User: I have a nanobody designed against a DUF5626 family protein from Lentilactobacillus parakefiri. How does it sit on its target?

Target: MIYRVSKHGIGWSCSYKVQVKNNHISNVYDLKSNTAVGSLQESTLKKISGKKAKWTGVIKIGVVSLKVSCTTLLKEHRIFIK

Starting nanobody: QVQLVESGGGLVQAGGSLRLSCGASGTIADLLRMGWYRQASGKQRELVASIAEEDSTKYADSVKGRFTISRDNAKNTVYLQMNSLKPEDTAVYYCKARELKLRILDDYWGQGTQVTVSS

In silico complex, binder last:
């Protein structure tokens, strides 16, 4: 089963695909991210375990940088985004 | 400020191994990414390997399968295990750290350590 998960913040968004097999995250891929203002300085997408994946980004707007993230959790065949 | 000190460089025969270390010291907040770049004589500095959030790694294609980056967060130290070394790996290796502190993003570089691989 393949899910596209997404998260939106003020002036930014990310999405990526999560492949689930046998109630485990088997792959994360096809990262898409956008910033309305500023630039993306860091972007990492990783499967942390069979139950967790995370994207972390750092967005620079002028001299200020903000850390943002999108975390996918798999619990009992259900996907949760935080 | 963050200070980076590299160690472990030297002369080694082709096929050999070296382990580089880079320790970060000073007032340290969030080290988002640490890594190794190298610069051969007459060439531009290039990424070798880096390690970031959740131990996410990147490697140059030329070193995949031969080099391994790792870190010890308690010591703010990053390591590069270099196996199956080739003469083309000869370069000055630089440690780089990217820090986020009070919403300011800064890059820091070490002074570099020479790696020489003889045939």
């Amino acid at each position: 089963m393949i899910y596209r998960v997404s998260k939106h913040g003020i002036g930014w968004s990310c999405s990526y695909k999560v492949q689930v097999k046998n109630n485990h995250i088997s792959n994360v891929y096809d990262l898409k991210s956008n910033t309305a203002v500023g630039s993306l300085q860091e972007s990492t997408l990783k499967k942390i375990s069979g139950k967790k994946a995370k994207w972390t980004g750092v967005i620079k707007i002028g001299v200020v940088s903000l850390k943002v993230s999108c975390t996918t959790l798999l619990k009992e065949h259900r996907i949760f985004i935080k | 400020q963050v200070q980076l000190v590299e160690s472990g460089g030297g002369l080694v025969q082709a096929g050999g191994s070296l382990r580089l270390s880079c320790g970060a010291s000073g007032t340290i907040a969030d080290l988002l990414r640490m890594g190794w770049y190298r610069q051969a004589s007459g060439k531009q500095r290039e990424l070798v390997a880096s390690i970031a959030e959740e131990d996410s790694t990147k490697y140059a294609d030329s070193v995949k399968g031969r080099f391994t980056i790792s870190r010890d967060n308690a010591k703010n130290t990053v390591y590069l295990q270099m196996n199956s070394l080739k003469p083309e790996d000869t370069a000055v290796y630089y440690c780089k750290a990217r820090e986020l502190k009070l919403r300011i993003l800064d890059d820091y570089w070490g002074q570099g350590t020479q790696v020489t691989v003889s045939s």

Model: Every structure and outcome here is a computed prediction, with no assay behind it. Numbering runs sequentially along each chain, not by an antibody scheme.

The nanobody's loops lie against target strands. Binder Asp30 in CDR1 and Glu53 in CDR2 form salt bridges with target Lys67, while binder Arg33 and Arg98 pair with target Glu42. CDR2 also meets target Thr44, Lys46 and Ile48. Binder Leu32, Leu100 and Leu105 supply nonpolar contacts, and Arg103 in CDR3 hydrogen-bonds to target Ser65, backbone to backbone.

User: True or false: relative to the starting design, R98L/L105F would favor binding.

Model: False; it is predicted to disfavor binding strongly. In CDR3, Arg98 pairs with target Glu42 and hydrogen-bonds to the backbone of target Gln41, while Leu105 rests on target Gln41 and Val58. Leucine cannot replace arginine's polar bonds, but the mutant has no reliable pose, and either substitution could be responsible.

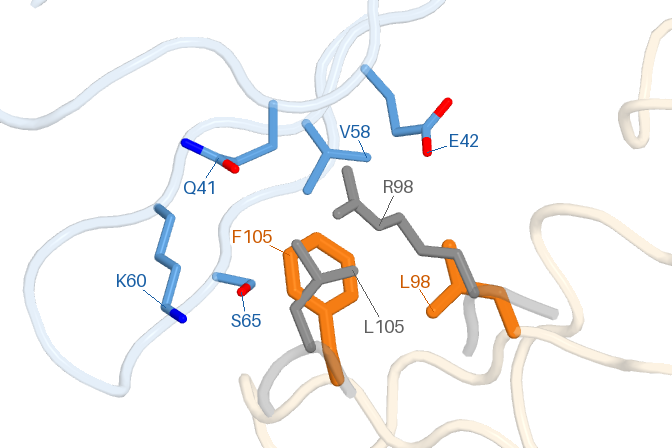
R98L/L105F near target Gln41, Glu42 and Val58, with old side chains gray, new ones orange and target residues blue. The close-ups each come from a single predicted structure, whose polar contacts are dashed; a bond that most other predictions lack is treated as absent in the text.

User: Does R33N/S56D lose or gain affinity?

Model: It loses a great deal of predicted affinity and cannot be placed with confidence. Binder Arg33 pairs with target Glu42, and binder Ser56 touches target Thr44. Removing a positive charge and adding a negative one may suit this acidic spot poorly.

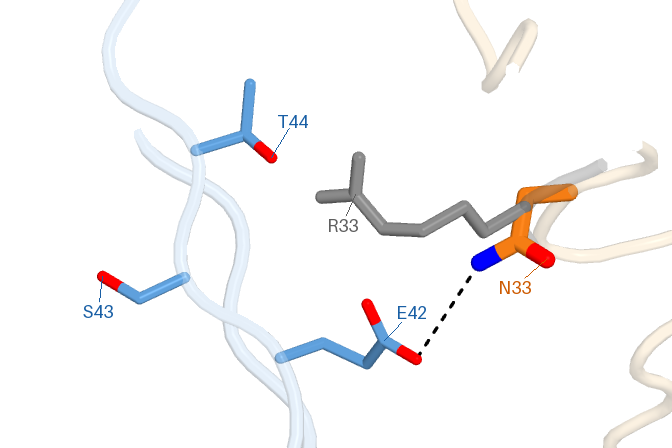
R33N beside target Glu42, Ser43 and Thr44.

User: Verdict on R98A?

Model: Highly detrimental in the model, with no dependable pose. Alanine can supply neither the salt bridge to target Glu42 nor the hydrogen bond to target Gln41. This single substitution suggests that the starting design relies on the long, charged side chain of its Arg98.

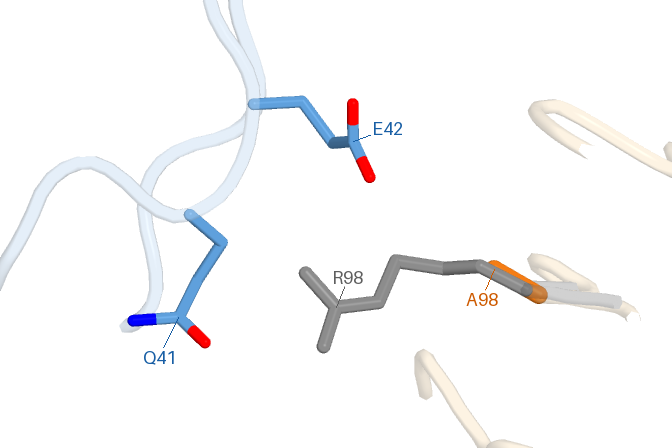
R98A beside target Gln41 and Glu42.

User: State whether D30Y/S56V is favorable or unfavorable for binding.

Model: Very unfavorable, by prediction. Tyrosine removes the charge that binder Asp30 offers target Lys67, and valine replaces a small polar side chain against target Thr44. The lost salt bridge is a plausible cause, though the mutant's placement is too uncertain to tell.

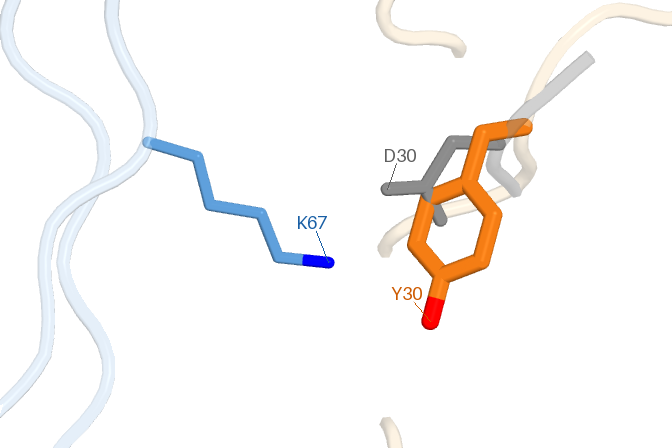
D30Y near target Lys67, overlaid on the earlier design's pose.

User: Would you expect L32I/L105E to help this binder engage the target?

Model: No, it is expected to hinder engagement severely. Both binder leucines lean on target Val58, with Leu32 also touching target Lys67. Isoleucine branches closer to the backbone, and glutamate brings charge to a nonpolar contact. Either might spoil the fit, but no trustworthy pose shows which.

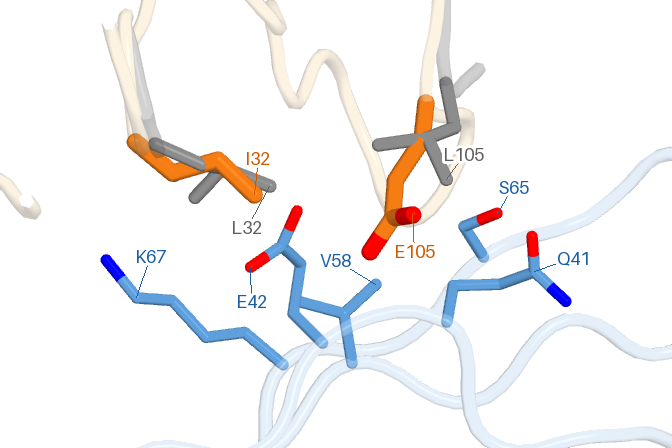
L32I/L105E overlaid on the earlier pose, near target Gln41, Val58 and Lys67.

User: Quick question: does D30K/L32D make it bind better?

Model: No, it is predicted to bind worse, with no clear pose. Lysine replaces the binder's acidic partner for target Lys67, inviting repulsion, while aspartate replaces a leucine that covers target Val58. Both seem poor matches, but their effects cannot be separated.

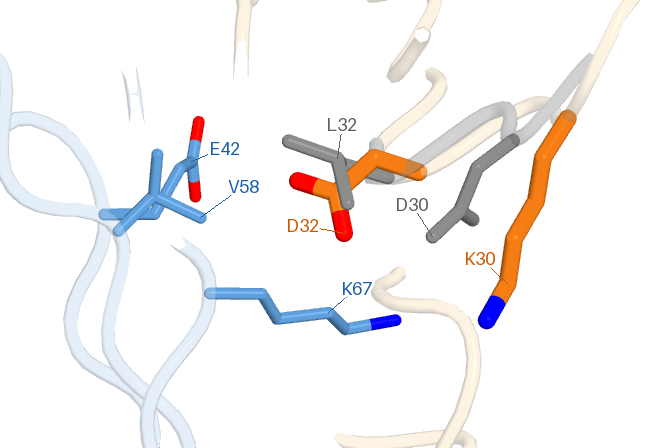
D30K/L32D overlaid on the earlier pose, near target Glu42, Val58 and Lys67.

User: True or false: relative to the current lead, still the starting design, R103L would favor binding.

Model: False; predicted binding is about unchanged. Leucine at this CDR3 position keeps the contact with target Val64 and the backbone hydrogen bond to target Ser65, but no longer reaches target Leu66. Binder Arg98 also loses its hydrogen bond to target Gln41. Neither loss appears costly.

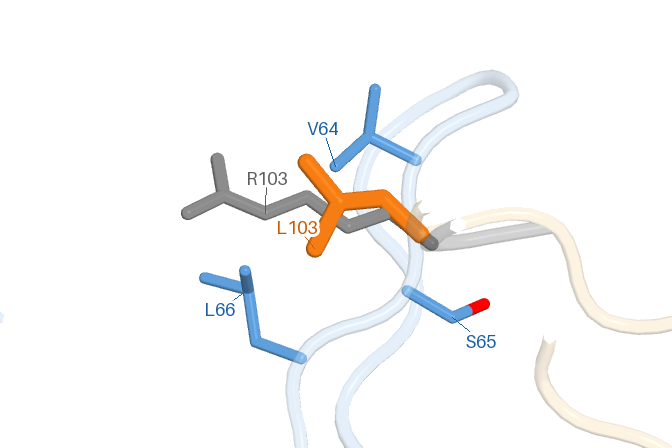
R103L alongside target Val64, Ser65 and Leu66.

User: Does S56E/R103G lose or gain affinity against the current lead?

Model: Neither, as modelled. Binder Glu56 keeps touching target Thr44 and extends to target Lys46. Binder Gly103 gives up contact with target Val64 and Leu66 but retains the bond to Ser65, which needs no side chain. The substitutions may each be neutral or may offset each other. The starting design stays.

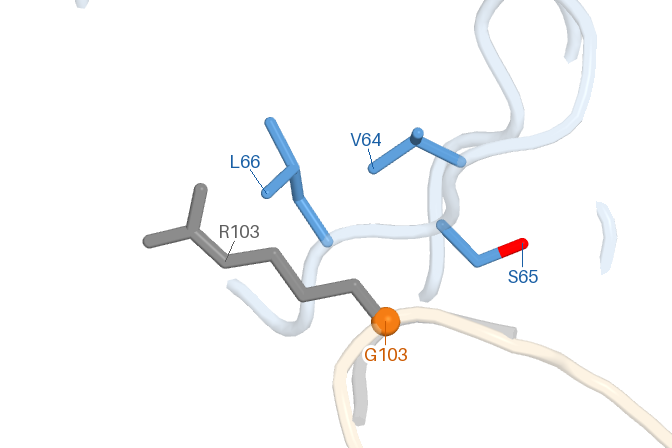
R103G alongside target Val64, Ser65 and Leu66.

User: Verdict on A52F/D55W?

Model: Beneficial, by prediction, and this mutant becomes the current lead. In CDR2, Ala52 only grazes target Thr44, whereas Phe52 spreads across target Glu42, Thr44, Thr56 and Val58. Binder Asp55 has a backbone hydrogen bond to target Lys46; Trp55 instead hydrogen-bonds to target Thr44 and lies against it, Lys46 and Ile48.

Elsewhere, binder Leu105 gains contact with target Ser65, binder Glu54 lets go of target Lys46 and Ile48, and binder Arg98 loses its bond to target Gln41. The rings probably more than compensate by covering exposed hydrocarbon on the strands, though neither can be credited alone.

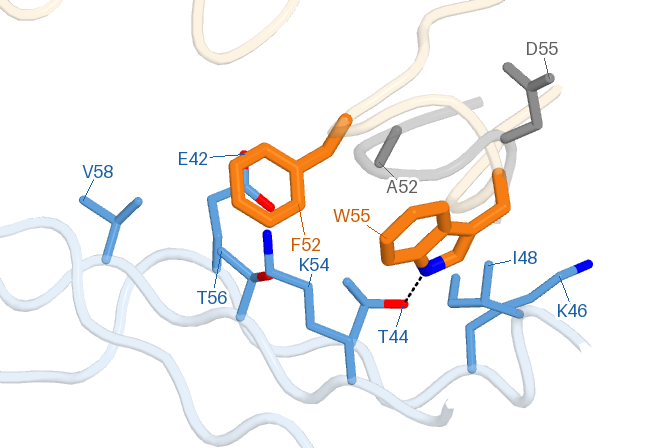
A52F/D55W among target Glu42, Thr44, Lys46, Ile48, Thr56 and Val58.

User: Is F52Y/L105N favorable or unfavorable on that lead?

Model: Strongly unfavorable in the prediction, which settles on no pose. Tyrosine adds a hydroxyl to the ring lying over target Thr44, Thr56 and Val58, and asparagine replaces the leucine touching target Ser65. Burying a polar group without a partner could be the cost.

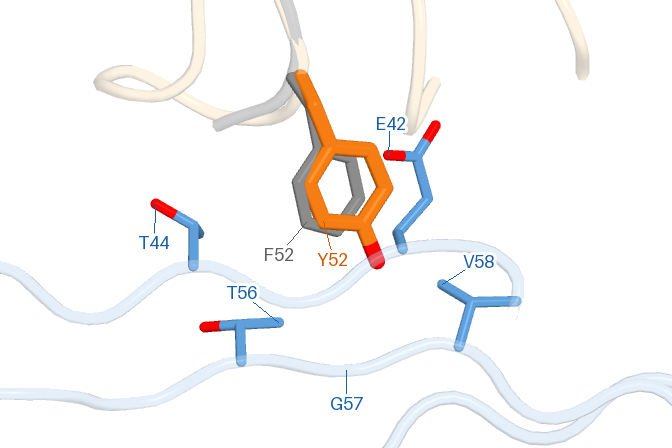
F52Y overlaid on the earlier pose, near target Glu42, Thr44, Thr56 and Val58.

User: Would you expect E53F to help engagement?

Model: No, it is expected to hinder it greatly. In the current lead, Glu53 hydrogen-bonds to target Thr56 and forms a salt bridge with target Lys67. Phenylalanine can do neither, and no reliable pose emerges. This CDR2 position seems to call for polar pairing over aromatic bulk.

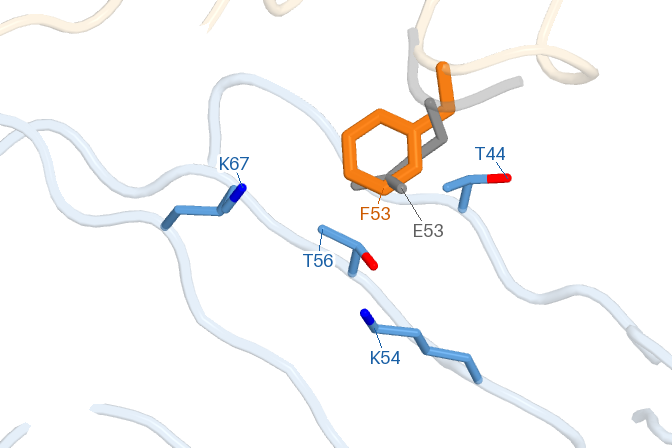
E53F near target Thr44, Lys54, Thr56 and Lys67.

User: Does E53G/W55D make it bind better?

Model: No, modelled binding is far worse, and the placement is uncertain. Glycine strips away the binder carboxylate serving target Thr56 and Lys67, while aspartate removes the ring covering target Thr44, Lys46 and Ile48. Both losses may contribute.

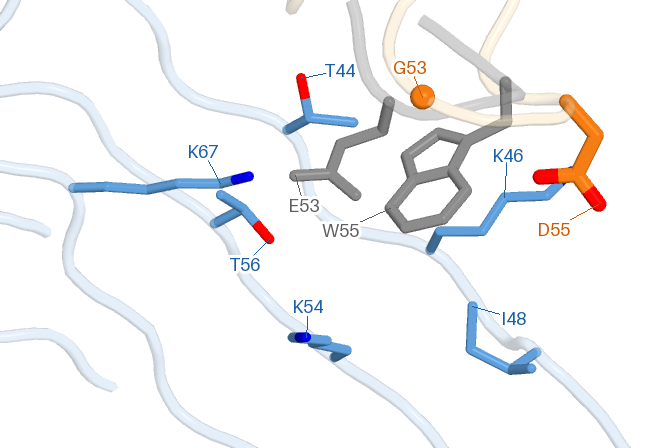
E53G/W55D near target Thr44, Lys46, Ile48, Thr56 and Lys67.

User: True or false: relative to the current lead, S56N would favor binding.

Model: True, according to the prediction, so S56N joins A52F/D55W in the current lead. Binder Ser56 simply touches target Thr44; Asn56 keeps that contact and adds a hydrogen bond, perhaps because its amide reaches farther than serine's hydroxyl. Meanwhile, binder Leu100 gains contact with target Lys67, and binder Glu53 loses its hydrogen bond to target Thr56, suggesting that bond is dispensable.

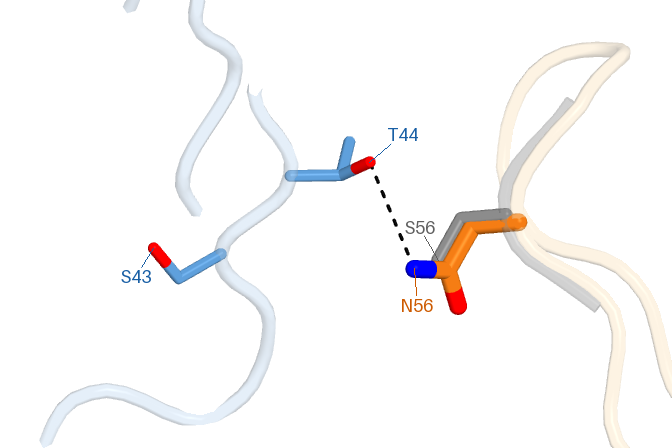
S56N beside target Ser43 and Thr44.

User: Does R33L lose or gain affinity?

Model: It loses heavily in computed affinity. Arg33 in CDR1 lies against target Glu42 and pairs with its charge. Leucine is shorter and neutral, and the mutant finds no convincing pose. Together with R33N/S56D, this points to the salt bridge as an anchor.

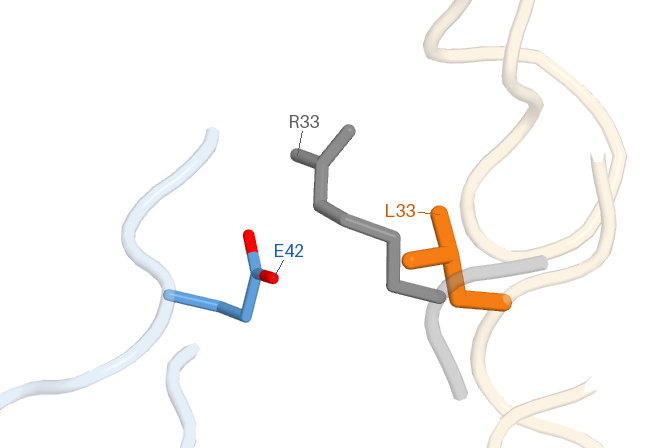
R33L beside target Glu42.

User: Verdict on F52Y/L100P?

Model: Predicted to be severely detrimental, with no dependable pose. Binder Leu100 lies along target Ser65, Leu66 and Lys67, and proline could shrink that contact and distort CDR3. Tyrosine again adds a hydroxyl to the ring by target Val58. Both mutants containing F52Y fare badly, but neither isolates it.

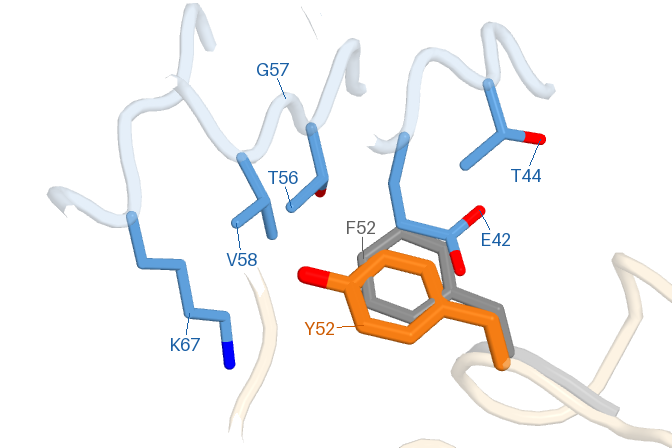
F52Y overlaid on the earlier pose, near target Thr44, Thr56, Val58 and Lys67.

User: State whether D30S/W55G is favorable or unfavorable.

Model: Very unfavorable, as computed. Serine cannot keep binder Asp30's salt bridge to target Lys67, and glycine leaves no side chain to cover target Thr44, Lys46 and Ile48. With no secure pose and two contacts changed together, the blame cannot be divided.

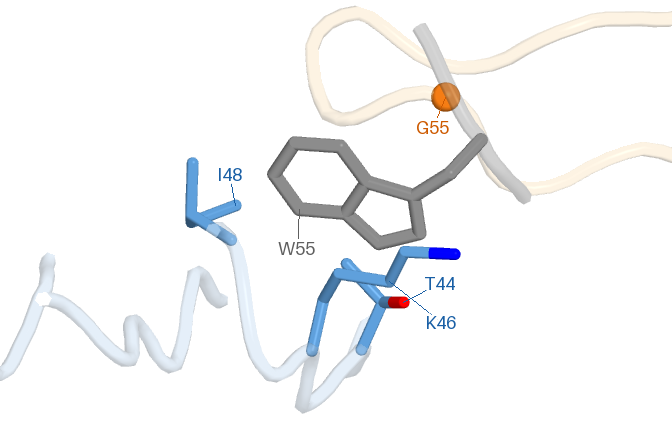
W55G overlaid on the earlier pose, near target Thr44, Lys46 and Ile48.

User: Would you expect R103G/L105V to help engagement?

Model: Yes, it is predicted to help, and both substitutions enter the current lead. Binder Gly103 keeps the backbone bond to target Ser65 while shedding arginine's contacts with target Val64 and Leu66. Binder Val105 only brushes target Ser65, where leucine rests against it. These contacts do not explain the gain. R103G also appears in the neutral S56E/R103G mutant, but on a different background, so neither substitution earns sole credit.

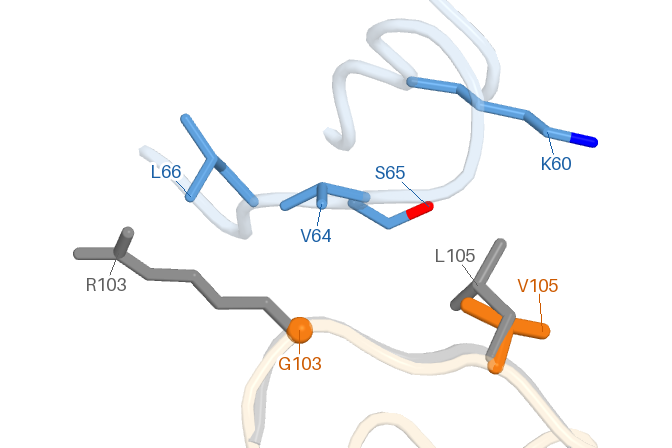
R103G/L105V near target Lys60, Val64, Ser65 and Leu66.

User: Quick question: does W55S improve binding?

Model: No, predicted binding is worse. Binder Ser55 still hydrogen-bonds to target Thr44 and touches target Lys46, but lacks tryptophan's packing against target Thr44 and Ile48. Binder Asn56 moves its hydrogen bond from target Thr44 to the backbone of Ser43, and binder Arg33 and Glu53 gain packing against target Glu42 and Thr44, respectively. Those adjustments apparently cannot replace the broad indole surface.

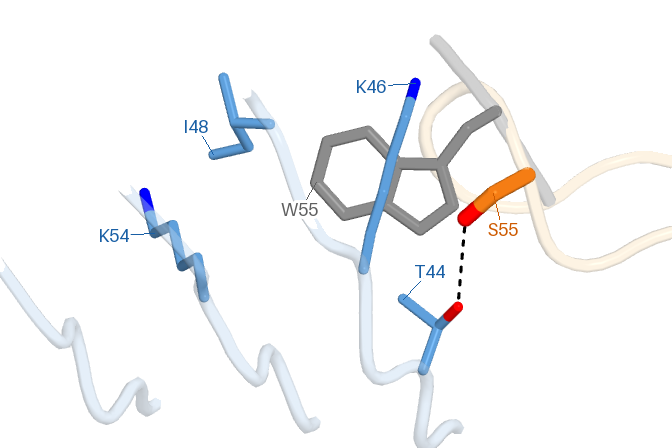
W55S near target Thr44, Lys46, Ile48 and Lys54.

User: Which design is best overall, and what does this target want from a binder?

Model: The best carries A52F/D55W/S56N/R103G/L105V. It is predicted to bind far better than the starting design, with a confidently modelled interface.

Its sequence: QVQLVESGGGLVQAGGSLRLSCGASGTIADLLRMGWYRQASGKQRELVASIFEEWNTKYADSVKGRFTISRDNAKNTVYLQMNSLKPEDTAVYYCKARELKLGIVDDYWGQGTQVTVSS

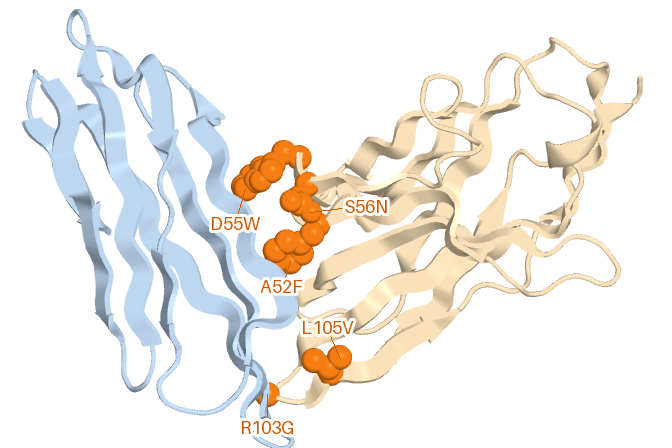
The whole final complex, with the target pale blue, the binder pale orange and side chains that differ from the start as orange spheres.

The predictions favor aromatic cover over the target's strands, supported by matched charges. In CDR2, that means Phe52 across target Glu42, Thr44, Thr56 and Val58, Trp55 over target Thr44, Lys46 and Ile48, and the amide of Asn56 bonded to target Thr44. The binder's acidic Asp30 and Glu53 meet target Lys67, and its basic Arg33 meets target Glu42. Binder Arg98 matters in the starting design and is prudent to keep, although it is not among the final contacts.

Binder Leu32 supplies nonpolar contact with target Val58, and binder Leu100 with target Ser65 through Lys67. Binder position 103 holds target Ser65 through its backbone, so glycine can serve there, alongside valine at 105.

The predictions argue against removing the salt bridges or shrinking binder Trp55. Less certainly, because these appear only in paired substitutions, they also discourage tyrosine at binder position 52, proline at 100, and polar side chains at 32 or 105.